# Designing a minibinder for a Fic family protein

The target was a Fic family protein from Gammaproteobacteria: MIPDRTGYSRGQLTPEIERKSRELLGYAISQQELRLMLYVHHCAMNDGYINQQRVSAPEREILRQWEARGFGGFGPDLSIEKSFWNAISEILWLGYVMPVCGALPYTEESSQ

The starting minibinder was: MSEEELEELKRKAFREVIRQLEKDLREIVQEAKKNGLSKKEVKKLFRKRFKKVLAPWKEVAGDDDEAEEDLDVIYGYLTRKILYRN

Predicted structure:
């Protein structure tokens, strides 16, 4: 894994991610949840389903917990609620893009 | 070249890919406004431009699954912020 200069590496929890997950989801996510969010996001972008042979038993339990929270359906067909999709998009940016690229390429310029 | 220097070059290259993607997405939005394109037409243009930007990156990354995942995250984030307005 490639460390960045701030001491955080790609895919690791940070105080910013914990704060963002509390803000957007109502709780601080675990390290396993962060990694699973990346896989689920990839599946949604490319396949439209989760390959159950690629999901471990602890990860299946996380998916069930997400379903119980109302975040979507994560069974044979993938159905992600809009608010959860928005939350994981923000969280994954902080966890997987920011450590590699640094400064955000998307700026507040677009707000006007 | 040291490992630290190599990682910094990779970081710089990745930032440049992201800047190129953002520039292209903003151009597509401007074209849509100018030409009155439908939402479906905008999505088609966006996907086509995204593939063009990714082609050089995929040649460098090859079979790097992390690069593919990171590009998916970038695509989703940028489309939410630029195309679908929060």
């Amino acid at each position: 894994m490639i460390p960045d200069r701030t001491g955080y590496s790609r895919g690791q929890l940070t105080p910013e991610i914990e704060r963002k997950s509390r803000e957007l989801l109502g709780y601080a996510i675990s390290q396993q949840e962060l990694r699973l969010m990346l896989y689920v996001h990839h599946c949604a972008m490319n396949d439209g389903y989760i390959n159950q042979q690629r999901v471990s038993a602890p990860e299946r339990e996380i998916l069930r917990q997400w379903e119980a929270r109302g975040f979507g359906g994560f069974g044979p067909d993938l159905s992600i609620e809009k608010s959860f999709w928005n939350a994981i998009s923000e969280i994954l940016w902080l966890g997987y893009v920011m450590p590699v690229c640094g400064a955000l390429p998307y700026t507040e310029e677009s707000s006007q | 070249m040291s490992e630290e220097e190599l990682e910094e070059l990779k970081r710089k290259a990745f930032r440049e890919v992201i800047r190129q993607l953002e520039k292209d997405l903003r151009e597509i939005v401007q074209e849509a406004k100018k030409n009155g394109l439908s939402k479906k037409e905008v999505k088609k243009l966006f996907r086509k431009r995204f593939k063009k930007v990714l082609a050089p990156w995929k040649e460098v990354a090859g079979d790097d699954d992390e690069a593919e995942e990171d590009l998916d995250v970038i695509y989703g984030y940028l489309t939410r912020k630029i195309l679908y307005r929060n």

All structures and binding outcomes here were computed predictions, and none was measured.

## The binder's helices at the target surface

Round 1 combined Asp72Ala and Ile82Phe in binder helix 3. Asp72 hydrogen-bonded to target His42 and Asn46 and rested against Met45, while Ile82 had no stable contact. The predicted outcome was a loss of binding. The variant could not be placed reliably on the target. Removing the aspartate's hydrogen bonds was a plausible cause, although the mutations were not separated.

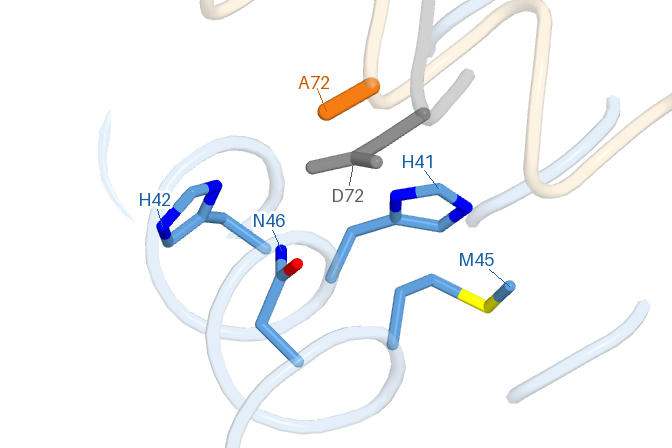
Asp72Ala, with the old side chain in gray, the new one in orange, and target His41, His42, Met45 and Asn46 in blue. In every panel, a dashed line is a polar contact in that particular model; a bond that most other predictions lack is treated as absent in the text.

Round 2 made Val73Leu in helix 3, where valine lay against target Leu92 and Val97. The computed verdict was a probable loss in affinity. No dependable bound arrangement emerged, perhaps because the longer leucine did not fit this hydrophobic patch.

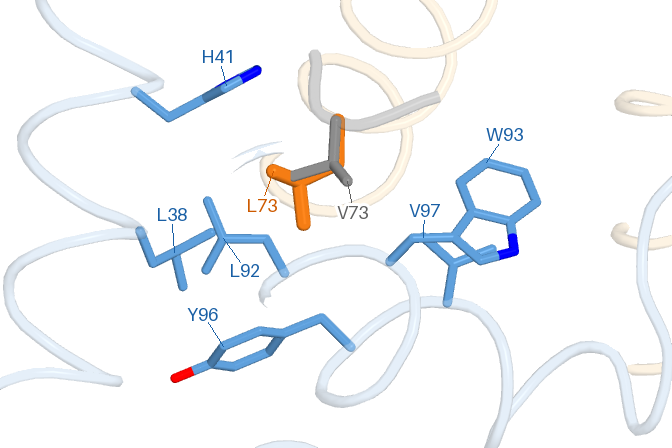
Val73Leu beside target Leu92, Trp93, Tyr96 and Val97.

Round 3 paired Arg11Phe with Glu22Arg in helix 1. Arg11 grazed target Pro3, Asp4, Arg5 and Val100, and Glu22 grazed target Pro105 and Tyr106. The variant was predicted to bind worse. Its position on the target was uncertain, and such faint original contacts did not explain the loss.

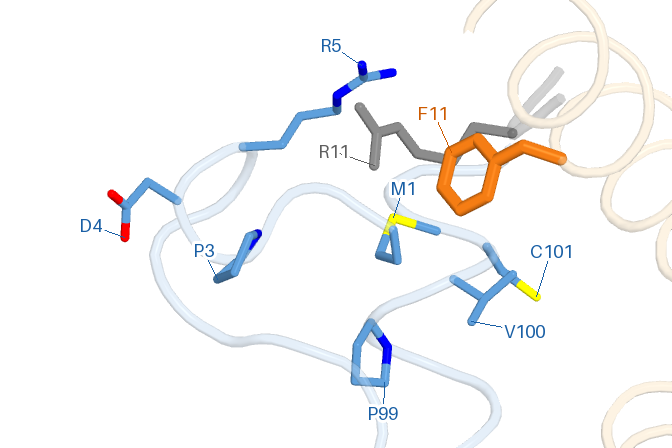
Arg11Phe near target Pro3, Asp4, Arg5 and Val100.

## The later turns of helix 3

Round 4 introduced Gly76Thr where the binder's glycine only brushed target His41 and Met45. This binder was predicted to outperform the template, the best design so far, and took its place. Thr76 hydrogen-bonded to target His41 and nestled against Trp85. A small side chain bearing both a hydroxyl and a methyl group probably filled space that glycine had left empty.

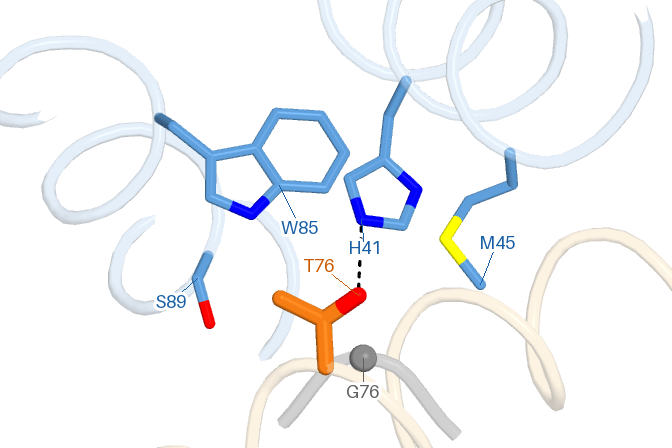
Gly76Thr among target His41, Met45, Trp85 and Ser89.

Round 5 combined Glu22Leu and Tyr77Ala. In the template, Glu22 touched target Thr107 and Tyr77 lay against target Trp93. The modelled result was weaker engagement. Leu22 met target Pro105 and Ala77 still reached Trp93, but the binder shifted. Its Val73 gained contact with target His41, while its Glu69 and Lys81 lost their salt bridges to target Arg10 and Glu90, respectively. Removing the aromatic ring may have unseated the helix, though Glu22Leu could also have contributed.

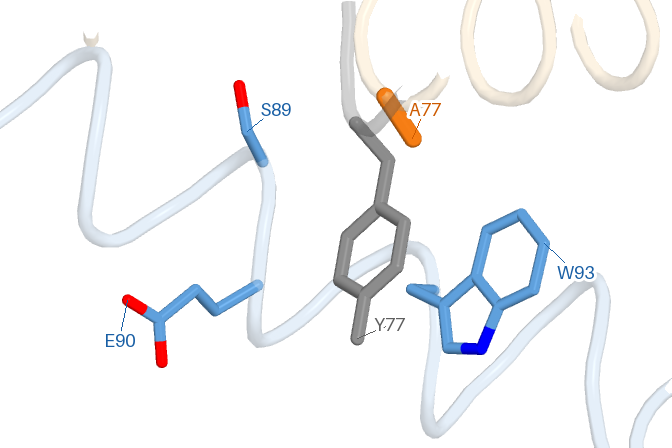
Tyr77Ala beside target Ser89, Glu90 and Trp93.

Round 6 tested Lys81Asn, replacing the helix 3 lysine that paired with target Glu90. The prediction was a probable drop in affinity. Asn81 only skimmed target Glu90 and Tyr106, suggesting that a short, neutral amide could not replace a long, charged side chain. Elsewhere, binder Arg26 gained contact with target Tyr106, but binder Glu69 lost its salt bridge and binder Arg80 its packing against target Ser89.

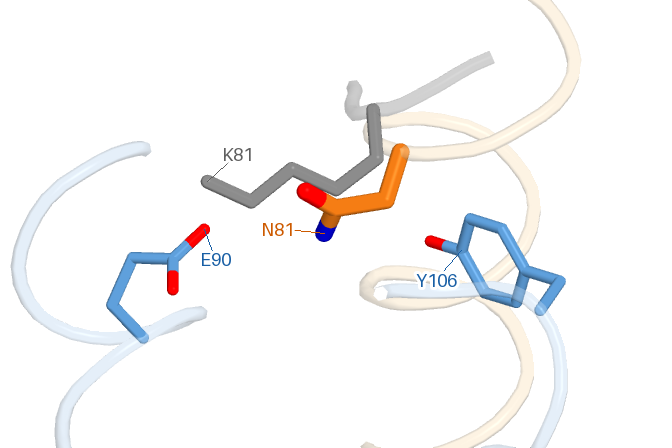
Lys81Asn near target Glu90 and Tyr106.

Round 7 made Thr76Tyr, exchanging the threonine that engaged target His41 and Trp85. The variant was expected to bind far worse. Tyr76 contacted target Met45, Trp85 and Ser89 and hydrogen-bonded to Trp85, but the bond to His41 disappeared. Binder Arg80 lost its packing against target Asn86 and Ser89, and binder Glu69 lost its salt bridge. The ring was probably too bulky for a site that accommodated threonine.

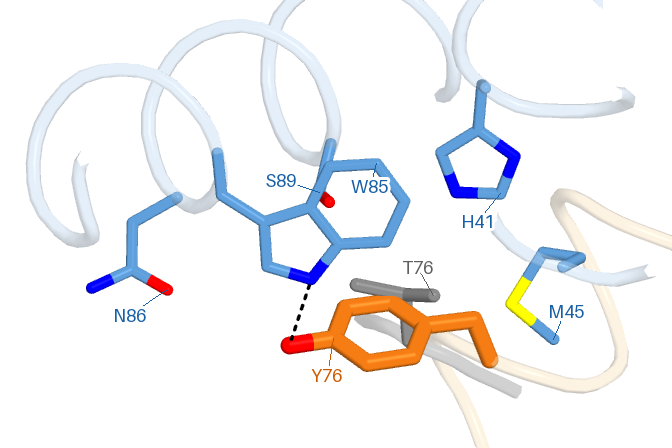
Thr76Tyr among target His41, Met45, Trp85, Asn86 and Ser89.

## The margins of the interface

Round 8 shortened acidic side chains with Glu7Asp in helix 1 and Glu68Asp in helix 3. Neither glutamate touched the target consistently. This binder roughly matched the template in predicted binding and was not carried forward. The aspartates also lacked stable contacts, so keeping the same charge presumably changed little.

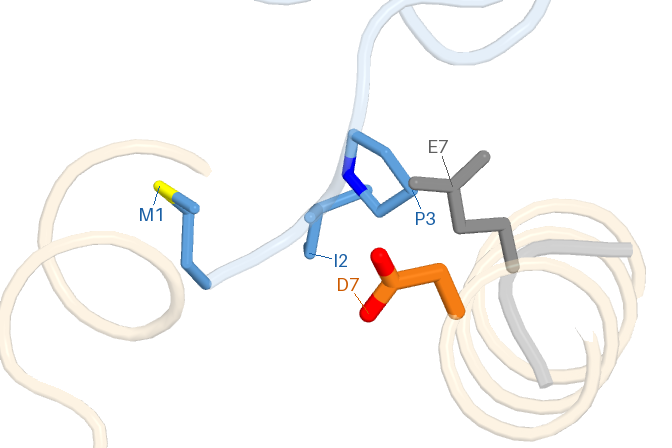
Glu7Asp near target Met1, Ile2 and Pro3.

Round 9 combined Ala61Val in helix 2 with Ala67Asn in helix 3, both at positions without lasting target contact. The predicted outcome was an improvement, and both entered the template. Neither new residue engaged the target, and binder Glu69 lost its salt bridge to target Arg10. The contacts did not explain the gain, but they suggested that this bridge was dispensable.

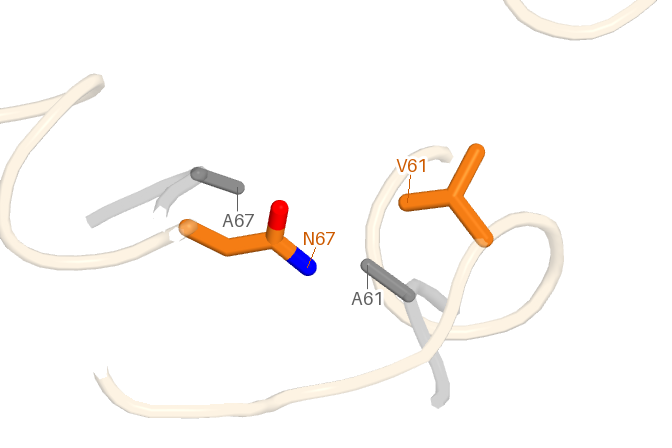
Ala61Val and Ala67Asn, with no target residue close enough to be drawn.

## Around target Trp93 and His42

Round 10 paired Ile18Tyr with Glu68Leu. Ile18, in helix 1, sat against target Trp93 and Cys101, and Glu68 brushed target His42. The calculations indicated no real difference in affinity, so the template stayed. Tyr18 kept only the Trp93 contact, and Leu68 still brushed His42. Binder Arg11 gained contact with target Cys101, and binder Arg47 hydrogen-bonded to the backbone of target Met45. However, binder Lys10 approached the like-charged target Arg10, and binder Arg80 lost its packing against target Ser89. These changes may have cancelled out.

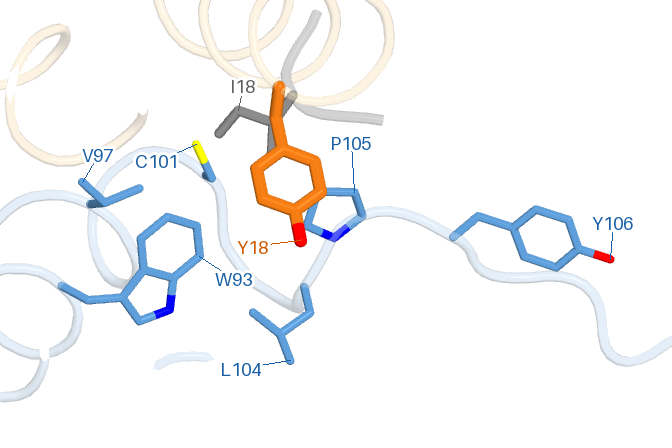
Ile18Tyr beside target Trp93, Val97, Cys101 and Pro105.

Round 11 combined Asp63Pro, at a binder loop position with no stable contact, and Tyr77His, at the ring lying against target Trp93. The variant was predicted to bind less well. Pro63 did not engage the target and His77 still touched Trp93, so the contacts did not reveal which mutation was responsible.

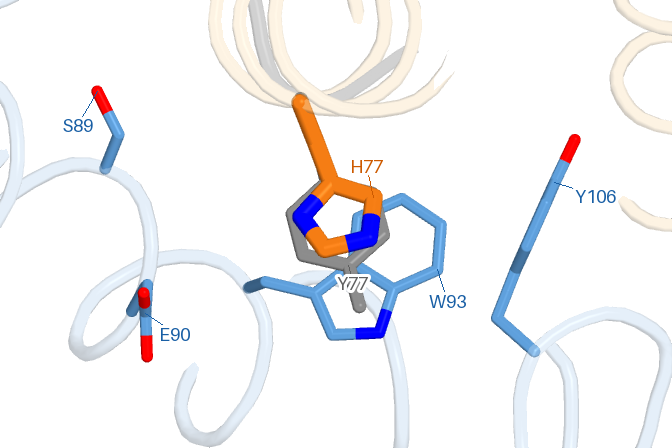
Tyr77His near target Ser89, Glu90, Trp93 and Tyr106.

Round 12 made Tyr77His alone, again opposite target Trp93. This binder also underperformed the template in modelled binding, so the histidine was enough to cause a loss without the proline. The Trp93 contact persisted, but the smaller, more polar ring probably made a poorer partner for tryptophan.

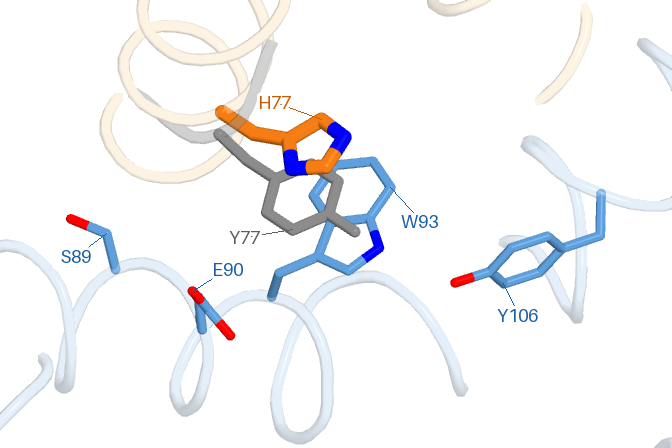
Tyr77His with target Ser89, Glu90, Trp93 and Tyr106.

Round 13 tested Glu68Tyr, where the binder's glutamate lightly touched target His42. The computed effect on engagement was a loss. Tyr68 found no stable target contact, which left the result largely unexplained. Charge alone seemed an unlikely cause, since leucine had been tolerated here alongside Ile18Tyr.

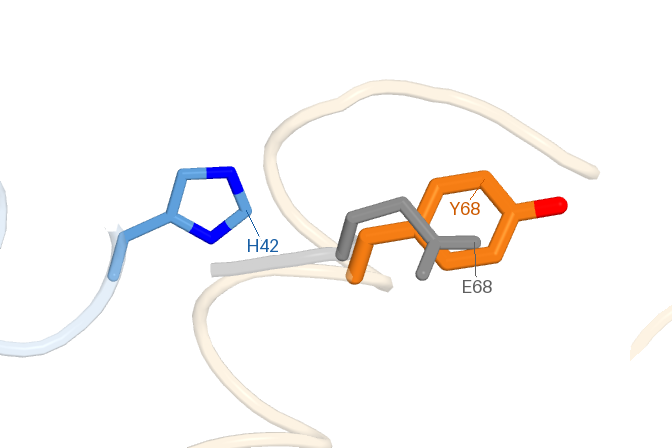
Glu68Tyr near target His42.

## Charged side chains of helices 1 and 3

Round 14 combined Arg15Tyr and Tyr77Phe. Arg15, in helix 1, lay against target Cys101 and hydrogen-bonded to its backbone, while Tyr77 met target Trp93. The prediction pointed to a large loss in affinity. Tyr15 contacted target Pro105 instead, Phe77 stayed on Trp93, and the binder shifted, with its Lys81 reaching target Tyr106. A rigid ring at position 15, the missing hydroxyl at 77, or both may have disturbed the fit.

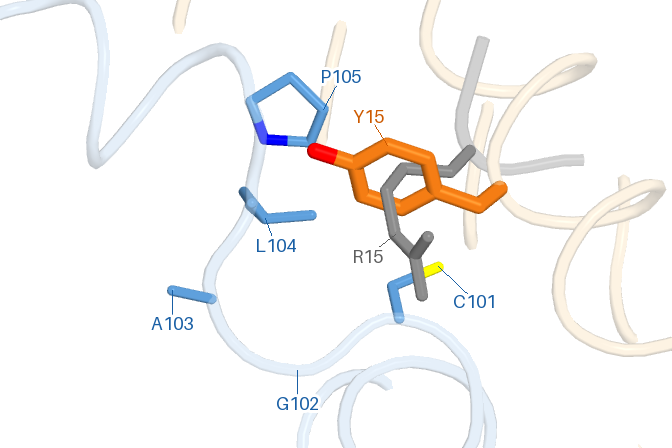
Arg15Tyr beside target Cys101, Gly102, Leu104 and Pro105.

Round 15 made Arg80Gln in helix 3. The arginine lay across target Asn86 and Ser89, hydrogen-bonded to Asn86 and formed a salt bridge with Glu90. The variant was expected to bind more weakly. Gln80 still touched Asn86 and hydrogen-bonded to Ser89, but this apparently did not make up for the lost charge pairing and bond to Asn86.

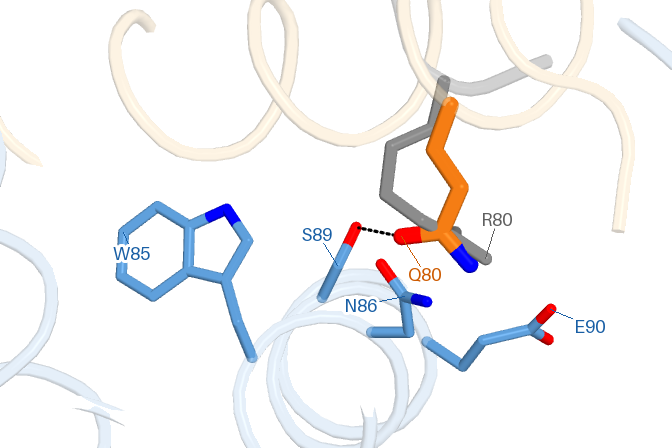
Arg80Gln among target Trp85, Asn86, Ser89 and Glu90.

Round 16 paired Arg11Leu with Glu22Met. Arg11 rested on target Val100, and Glu22 grazed target Pro105 and Thr107. This binder fell short of the template in predicted binding. Leu11 kept the Val100 contact, Met22 only skimmed target Pro105, Tyr106 and Glu108, and binder Arg80 gained a hydrogen bond to target Ser89. These contacts offered no clear reason for the loss.

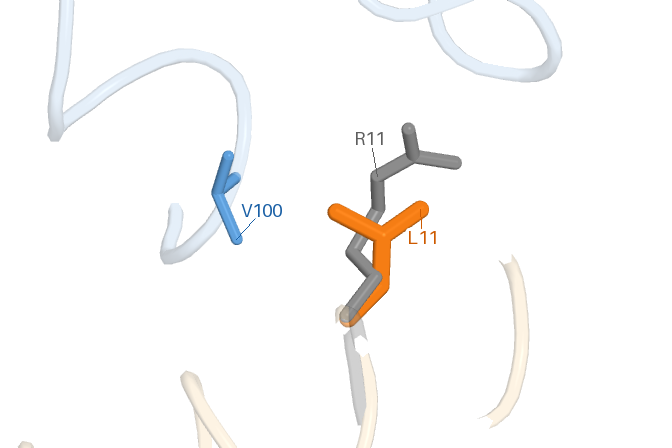
Arg11Leu beside target Val100, with the old binder laid onto the new pose.

Round 17 combined Arg11Ile and Arg80Asn, replacing the arginine on target Val100 and the one spanning target Asn86, Ser89 and Glu90. The modelled outcome was poorer binding. Ile11 still met Val100, but Asn80 made only a hydrogen bond to Ser89. As with glutamine, the missing salt bridge was a likely contributor, although Arg11Ile could not be ruled out.

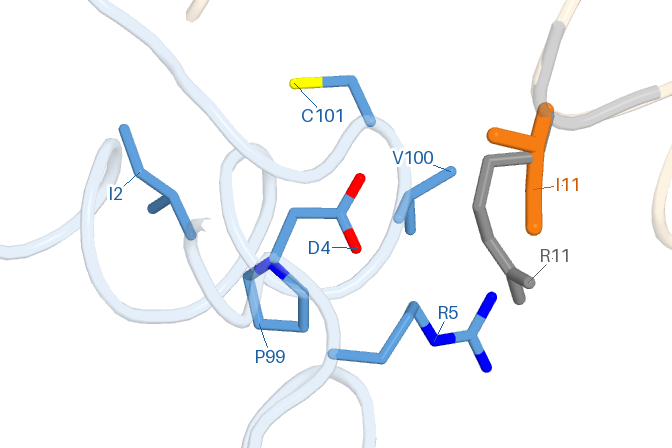
Arg11Ile near target Arg5, Pro99, Val100 and Cys101.

Round 18 introduced Glu7Val and Arg15Met in helix 1. Glu7 now brushed target Ile2, and Arg15 held its packing and backbone hydrogen bond to target Cys101. The computed verdict was a large gain in affinity, and both mutations joined the template. Val7 grazed target Arg5 and Thr6, while Met15 lay against Cys101 without the hydrogen bond. Binder Arg11 gained contact with Cys101 as binder Ile18 lost it, and binder Lys10 reached target Val100 despite nearing the positive target Arg10. Flexible, nonpolar methionine may have suited this hydrophobic patch, but neither mutation was tested alone.

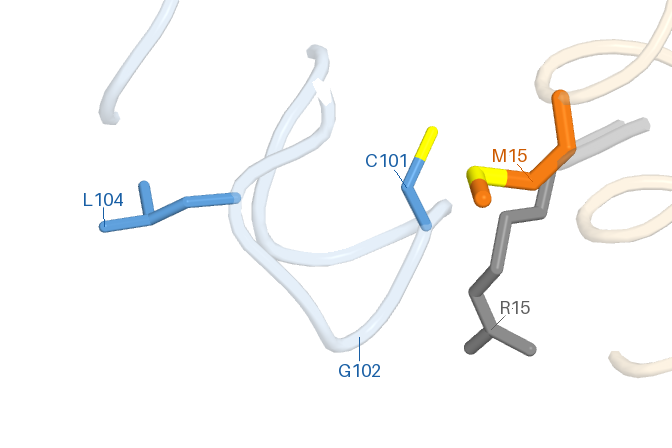
Arg15Met beside target Cys101, Gly102 and Leu104.

Round 19 made Asp70Ile in helix 3, where aspartate formed a salt bridge with target Arg10. The variant was predicted to bind much worse. Ile70 touched target Arg10 and Tyr96, but the binder shifted, and its Lys10 and Phe14 came away from target Val100. The salt bridge had probably held the binder in position in a way that nonpolar contact could not.

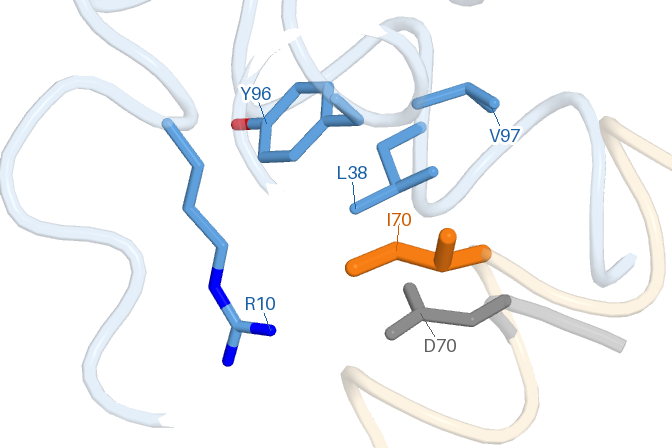
Asp70Ile among target Arg10, Leu38, Tyr96 and Val97.

## The interface as a whole

The best design came from round 18 and was predicted to bind far better than the start, with a confidently modelled interface. It carried Glu7Val, Arg15Met, Ala61Val, Ala67Asn and Gly76Thr.

Its sequence was: MSEEELVELKRKAFMEVIRQLEKDLREIVQEAKKNGLSKKEVKKLFRKRFKKVLAPWKEVVGDDDENEEDLDVIYTYLTRKILYRN

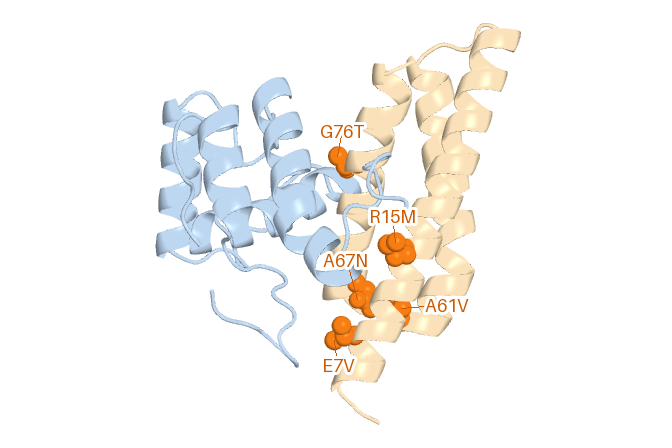
The final complex, with the target in pale blue, the binder in pale orange and the side chains that differ from the start as orange spheres.

The predictions favored an interface carried mainly by binder helix 3, with acidic residues early in the helix and basic ones later. Glu66 and Asp70 paired with target Arg10, Asp72 hydrogen-bonded to target His42 and Asn46, and the long, positive Arg80 and Lys81 reached target Glu90. Between them, the preferred side chains were a compact valine at 73 against target Leu92 and Val97, a small hydrogen-bonding threonine at 76 by target His41, and tyrosine at 77 against target Trp93.

On helix 1, the predictions favored nonpolar packing, with Phe14 on target Val100, Met15 on target Cys101 and Ile18 on target Trp93 and Pro105. They also leaned toward keeping Arg11, although it was only ever changed alongside another residue. Met15 with Val7, like Val61 with Asn67, was supported only as a pair. The changes to avoid, on these predictions, were removing the charge at binder positions 70, 80 or 81, placing leucine at 73 or a bulky ring at 76, and trimming the tyrosine at 77.